The target was a bacterial BrnT family toxin.

Target sequence: MEFDWDEGNRHKNLRHGVHDWEIEEAFGGDSSTRPAASHSRFEEERFVIFGRARTSGKYLRIVYTVREIGGHRFIRPISAVEMRQREKRRYRRRQ

Starting minibinder: SDRARAGRELLAVQRRLLRYSPRVIELSRESRRAIAALERDPRAARRRILDVIEDTLVAARAAGVPLAVFRDANRQFDLIIPVFLDDDE

A model of the two together, with the target as the first chain:
């Protein structure tokens, strides 16, 4: 799984207590993928994933887009926060 | 000061990771430069410090450090990151 990181999104989520490497773990690890519709129509379509950063133990809700570069698809994270308690309980029930 | 202490903690965490990844040597040099720049150019220096913290964790993961070592480093970095965040960004 390949990610699109640049100066526009790198380390942006540290203000939310979320590391970029935790975002990557949430996609590839013990994730429960439930894509949701994007909130923005003036740019790229956006998706939401609920996943766990296994190494730190954080439960994350991540907004991302998919970029196509040279015929390959890359995940571009936009924002990430820890799940609220209600979201975390819902996520855990489906595991 | 809180920033001086956090700077020392940053370097201490990196020191514990040096044996696992030579890339952390370069990151530690960059950290010292950024810490030294905090008075003259605080916004740029804080930004560089946050970048170096993340790059250190990435390098440690790529080097395959033991899980306990990584978790301890991450926990220590999580304690110092807020010192370098700024609400006036």
């Amino acid at each position: 799984m390949e990610f699109d990181w640049d100066e526009g999104n790198r380390h942006k989520n540290l203000r939310h207590g979320v590391h970029d490497w935790e975002i990557e773990e949430a996609f590839g690890g013990d994730s429960s993928t439930r894509p949701a519709a994007s909130h923005s129509r003036f740019e790229e379509e956006r998706f939401v994933i609920f996943g766990r950063a296994r190494t730190s133990g954080k439960y994350l809700r991540i907004v991302y887009t998919v970029r196509e570069i040279g015929g390959h698809r890359f995940i571009r994270p936009i924002s990430a926060v820890e799940m609220r308690q209600r979201e975390k309980r819902r996520y855990r029930r489906r595991q | 000061s809180d920033r001086a202490r956090a700077g020392r903690e940053l370097l201490a965490v990196q020191r514990r990771l040096l044996r696992y990844s030579p890339r952390v040597i370069e990151l530690s040099r960059e950290s010292r430069r950024a810490i030294a720049a905090l008075e003259r150019d605080p916004r740029a220096a804080r930004r560089r410090i946050l970048d170096v913290i993340e790059d250190t964790l990435v390098a440690a993961r790529a080097a395959g450090v033991p899980l306990a070592v990584f978790r301890d480093a991450n926990r220590q970095f999580d304690l110092i990151i807020p010192v370098f965040l700024d609400d006036d960004e």

All structures and outcomes were computed, so each effect reflects how a predicted interface was rated and none was measured.

The first candidate carried R61L, in helix 3 of the binder. R61 had rested against target W21 and E25, forming a salt bridge with the latter. The mutation was predicted to be severely damaging, and the complex could not be modelled with confidence. Leucine cannot pair with a carboxylate, so the lost salt bridge was a likely cause.

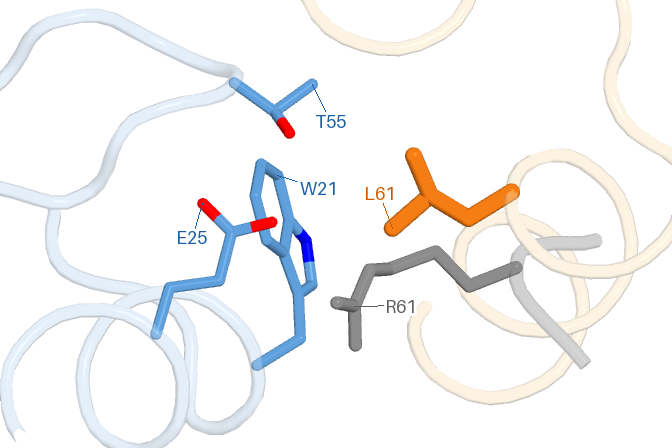
R61L near target W21, E25 and T55, with the old side chain in gray, the new one in orange and target residues in blue. These views use one predicted model apiece and draw its polar contacts as dashes; the description keeps to bonds found in a majority of the models.

R71E reversed a charge in binder helix 4, where the arginine had donated a hydrogen bond to the backbone of target T55. The modelled interface deteriorated sharply, leaving the binder's placement uncertain. Glutamate cannot donate that bond and may have been repelled by backbone oxygens in the target loop.

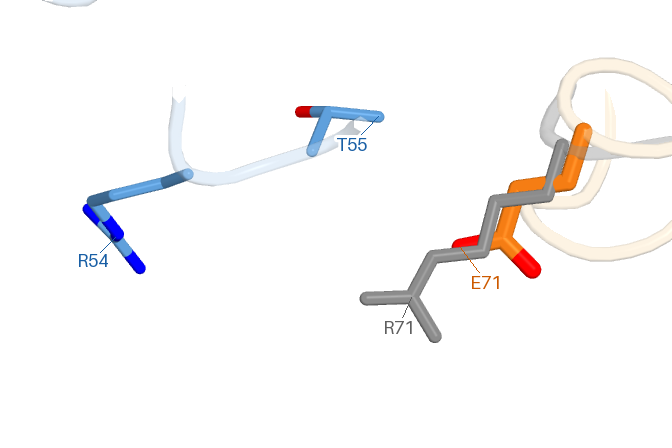
R71E beside target R54 and T55.

L57R replaced a helix 3 leucine that lay against target H19 and W21. Predicted affinity was far lower, and no reliable binding arrangement emerged. A long, charged side chain probably fitted poorly where a compact nonpolar one had covered these rings.

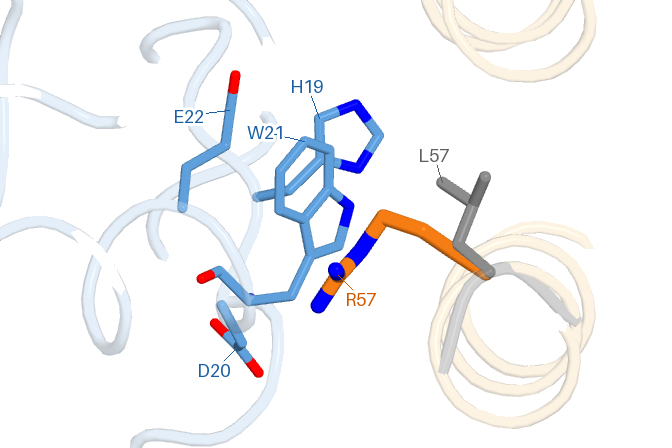
L57R, laid onto the earlier design's pose, with target H19, D20, W21 and E22.

The next candidate, E54Q, altered a helix 3 glutamate that contacted target H11, L14 and H19 and was hydrogen-bonded to H19. It was expected to hurt binding, and its orientation on the target was uncertain. Glutamine is nearly the same shape, which suggested that the two residues' different hydrogen-bonding properties mattered.

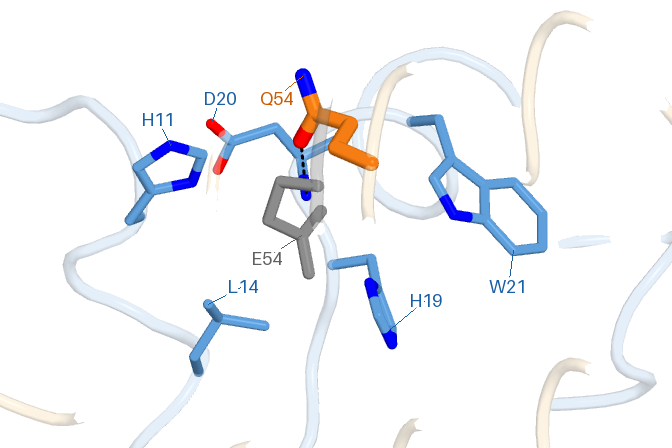
E54Q among target H11, L14, H19, D20 and W21.

E54I put a branched hydrocarbon in place of the same glutamate, next to target H11, L14 and H19. This was predicted to be strongly deleterious, with no dependable model of the complex. Isoleucine offers no polar group to the neighboring histidines, a possible reason for the loss.

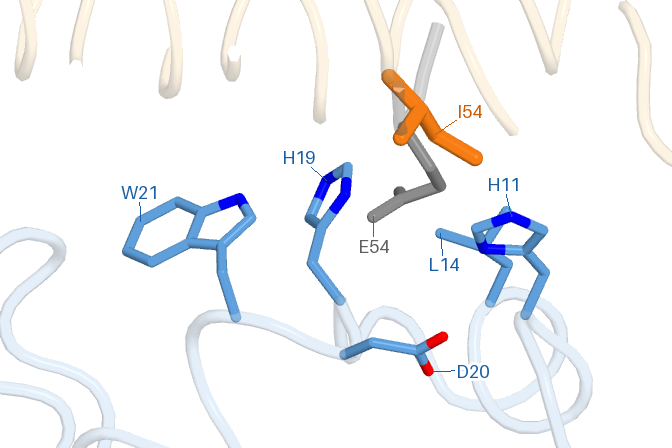
E54I with target H11, L14, H19, D20 and W21.

R61K exchanged the arginine that touched target W21 and paired with E25 for another basic residue. The modelled interface improved greatly, and this candidate became the incumbent. K61 kept both the W21 contact and the salt bridge, and also reached target T55. Binder E54 and V58 gained contact with W21, while binder L57 lost touch with H19. The slimmer lysine may have let helix 3 settle around the tryptophan without giving up the charge pair.

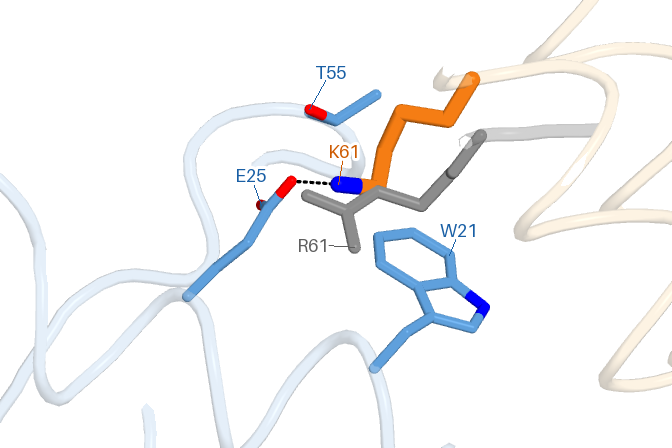
R61K with target W21, E25 and T55.

E54W was made on this new background. Here binder E54 touched target H11, H19, D20 and W21, with hydrogen bonds to H19 and the backbone of D20 and W21, although it lay near the like charge of D20. Predicted affinity fell steeply, and the binder could not be placed reliably. The indole was probably too large for the site.

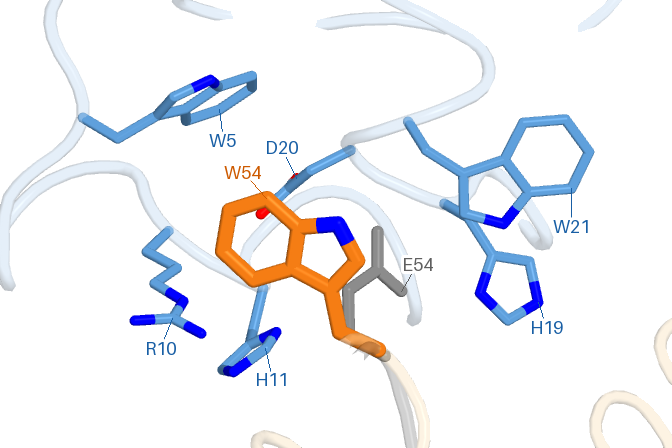
E54W amid target W5, R10, H11, H19, D20 and W21.

E54D shortened that glutamate, with its bonds to target H19 and the D20 and W21 backbone, by one methylene. The mutation was predicted to be highly damaging. D54 contacted only target H11, so the shorter side chain appeared to keep the charge without reaching the partners that had satisfied it.

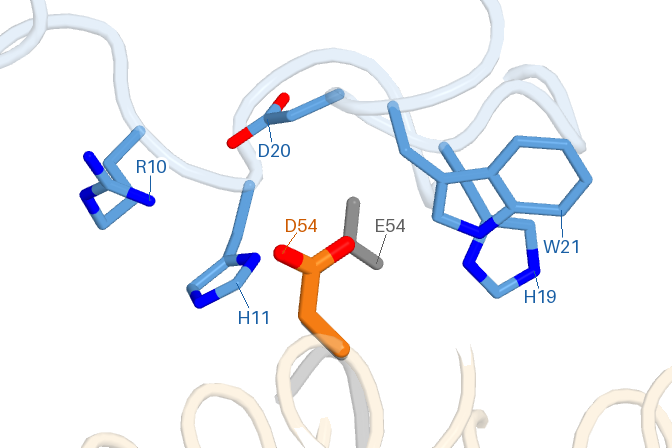
E54D near target R10, H11, H19, D20 and W21.

In R71K, lysine replaced the binder arginine bonded to the backbone of target T55. This was predicted to be neutral, and the incumbent was retained. K71 only grazed T55, suggesting that a long, positively charged side chain could suffice without that particular hydrogen bond.

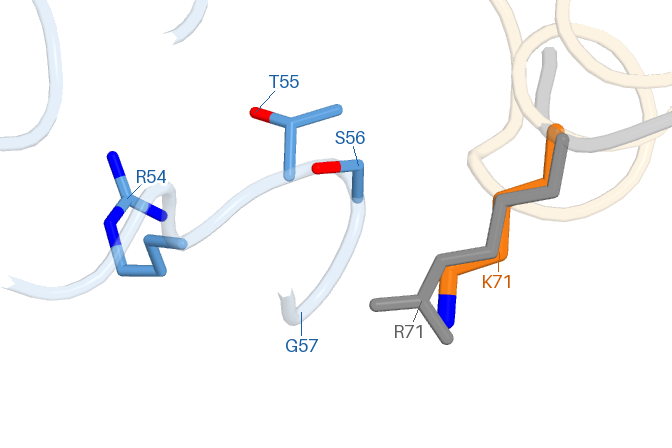
R71K alongside target R54, T55, S56 and G57.

E54F introduced a phenyl ring where the glutamate had met target H11, H19, D20 and W21. It was expected to hurt considerably, and the prediction gave no trustworthy complex. As with tryptophan, a bulky, hydrophobic ring seemed ill suited to these polar surroundings.

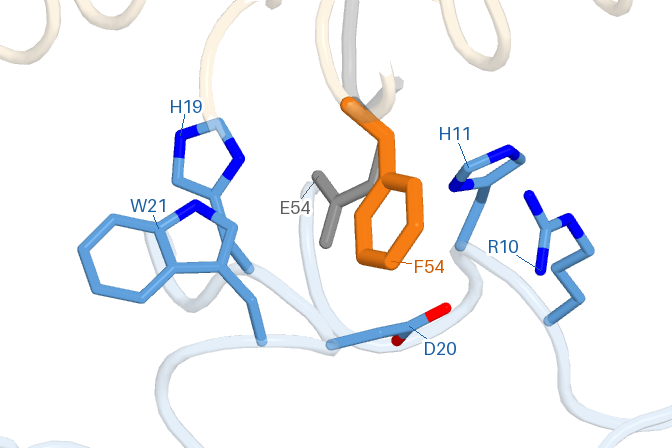
E54F with target R10, H11, H19, D20 and W21.

L85D changed a leucine late in binder helix 4 that leaned on target L14 and R15. The modelled interface deteriorated severely, and the binding mode became uncertain. Although aspartate could in principle pair with R15, losing the hydrophobic cover over L14 probably mattered more.

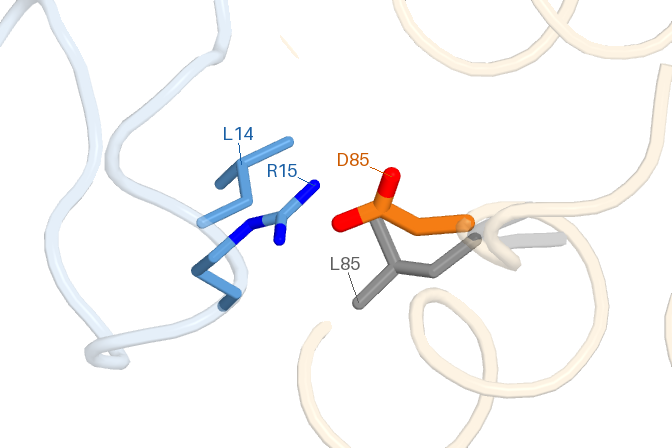
L85D next to target L14 and R15.

F70Y added a hydroxyl to the helix 4 phenylalanine nestled against target W21 and T55. Predicted affinity was much lower, and the binder had no well-defined position. The site may have lacked either room or a hydrogen-bond partner for the extra oxygen.

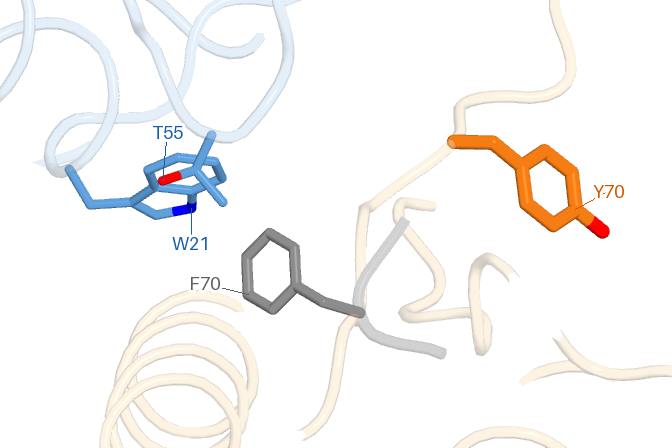
F70Y, superimposed on the earlier design's pose, with target W21 and T55.

D51A truncated a helix 3 aspartate that formed a salt bridge with target R10 and a hydrogen bond with H11. The mutation was predicted to be tolerated, without displacing the incumbent. A51 made only marginal contact with H11, and binder L50 no longer touched that histidine. The aspartate's polar interactions therefore appeared dispensable.

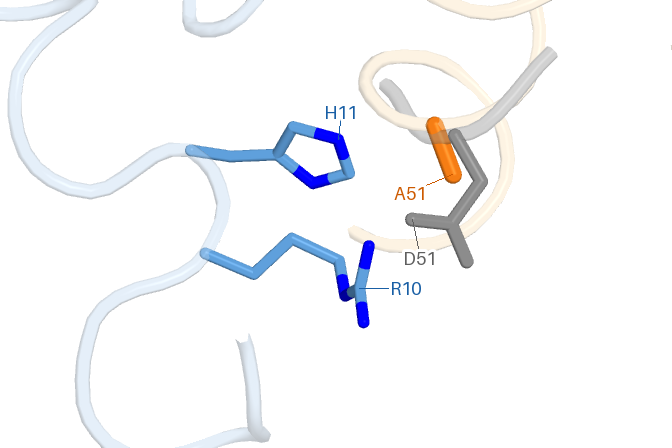
D51A facing target R10 and H11.

R71F placed an aromatic ring at the binder position that had bonded to the target T55 backbone. A strongly deleterious effect was predicted. F71 lay against T55, but binder V58 lost its contact with target W21, and binder K61 its contact with T55. Together with the glutamate and lysine results, this suggested that the target loop preferred a flexible cation to nonpolar bulk.

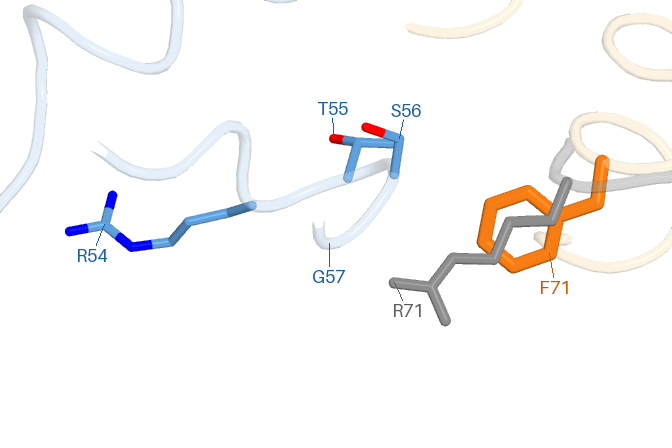
R71F beside target R54, T55, S56 and G57.

D51P substituted proline for the aspartate linked to target R10 and H11. Predicted affinity was essentially unchanged, and the incumbent stayed. P51 sat against H11, while binder L50 lost that contact. Binder E54 gained contact with target L14, moved away from the charge of D20 and lost its bond to the W21 backbone. Position 51 again seemed to accept a small uncharged residue, even one that usually strains helices.

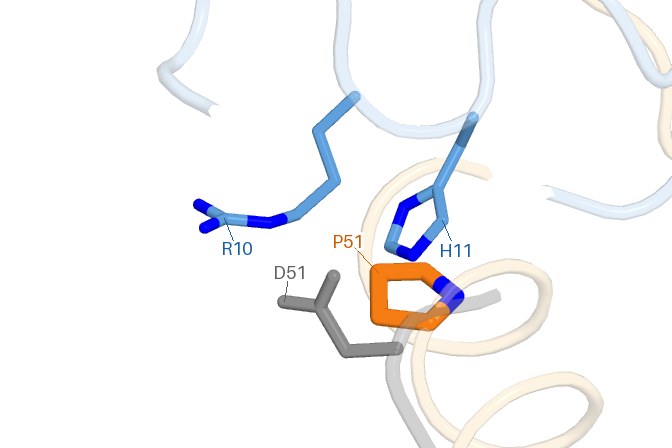
D51P with target R10 and H11.

E54H put an imidazole in place of the glutamate that touched target H11 and bonded to H19 and the D20 and W21 backbone. It was predicted to be advantageous and joined R61K in the incumbent. H54 contacted only target H11, and binder D51 lost its salt bridge with R10. These contacts did not explain the gain, since D54 had also touched only H11. Relief of repulsion from target D20 may have contributed, but uncharged glutamine had fared worse than glutamate on the starting background, so removing the charge was unlikely to be the whole reason.

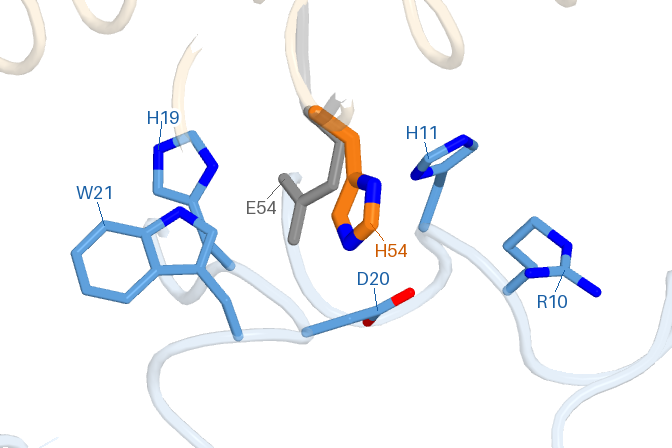
E54H among target R10, H11, H19, D20 and W21.

D51K reversed the charge of the binder aspartate, which now retained just its hydrogen bond to target H11. The mutation was expected to hurt badly, and no convincing complex was obtained. Since alanine and proline had been tolerated before E54H was adopted, the likelier cause was lysine's length or its positive charge near target R10, rather than loss of the aspartate.

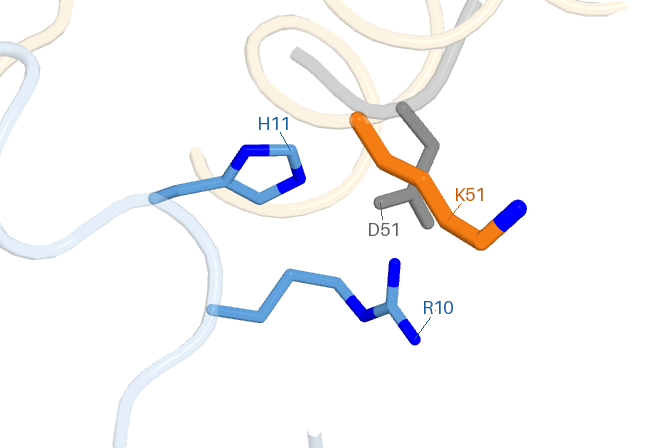
D51K opposite target R10 and H11.

N74Q lengthened a helix 4 asparagine that was hydrogen-bonded to target H19. The modelled interface improved, and the mutation was carried forward. Q74 lay against H19 and W21 and formed hydrogen bonds with W21 and E22 in place of the one to H19. The extra methylene probably brought the amide within reach of these partners while adding contact with the rings.

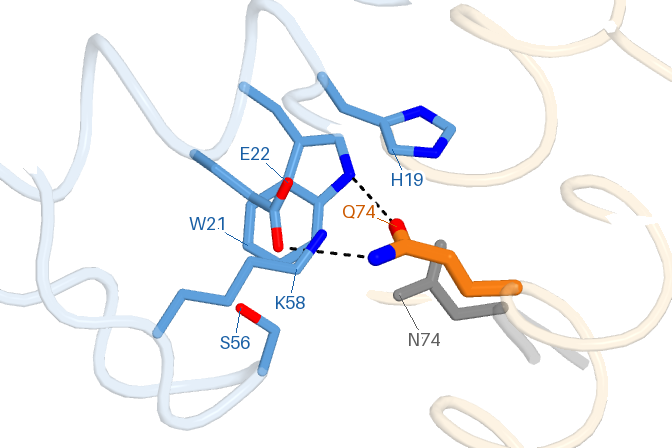
N74Q with target H19, W21, E22, S56 and K58.

The best design overall was E54H+R61K+N74Q. Its interface was modelled with confidence, and its predicted affinity was far higher than that of the starting design.

Final sequence: SDRARAGRELLAVQRRLLRYSPRVIELSRESRRAIAALERDPRAARRRILDVIHDTLVAAKAAGVPLAVFRDAQRQFDLIIPVFLDDDE

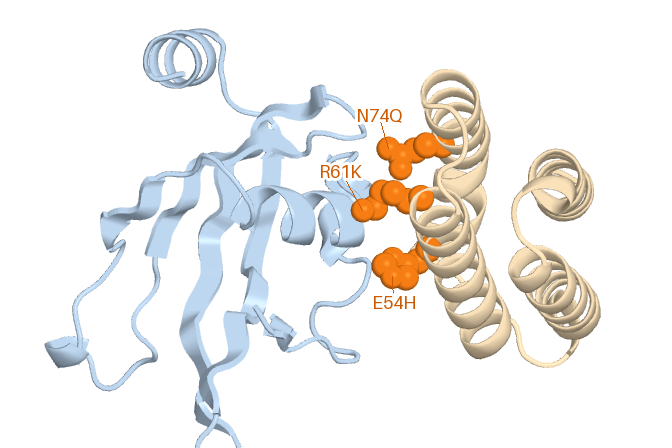
The final complex, with the target in pale blue, the binder in pale orange and side chains that differ from the start as orange spheres.

The predictions favored a binder that surrounded target W21 from helices 3 and 4. This took nonpolar side chains at binder L57 and F70, lysine at 61 to pair with target E25, and glutamine at 74 to bond with W21 and E22. The target loop around T55 was best met by arginine or lysine at binder position 71, and target L14 and R15 by leucine at 85. Beside target H11, histidine was the preferred residue at binder position 54, while position 51 accepted aspartate, alanine or proline. Binder R47 paired with target E7, D78 bonded to H19, and L50, L67 and I81 touched H11, T55 and L14, respectively, but these positions were not varied.

The predictions disfavored placing charge at the nonpolar binder positions 57 and 85, adding a hydroxyl at 70, replacing the cation at 61 or 71 with a hydrophobic or, at 71, acidic residue, and putting lysine at 51 near target R10. At position 54, large hydrophobic rings, isoleucine, aspartate and, less severely, glutamine were all predicted to weaken binding. Chemical similarity was an unreliable guide: R61K and N74Q were expected to help, whereas the equally modest E54D and F70Y were expected to hurt greatly.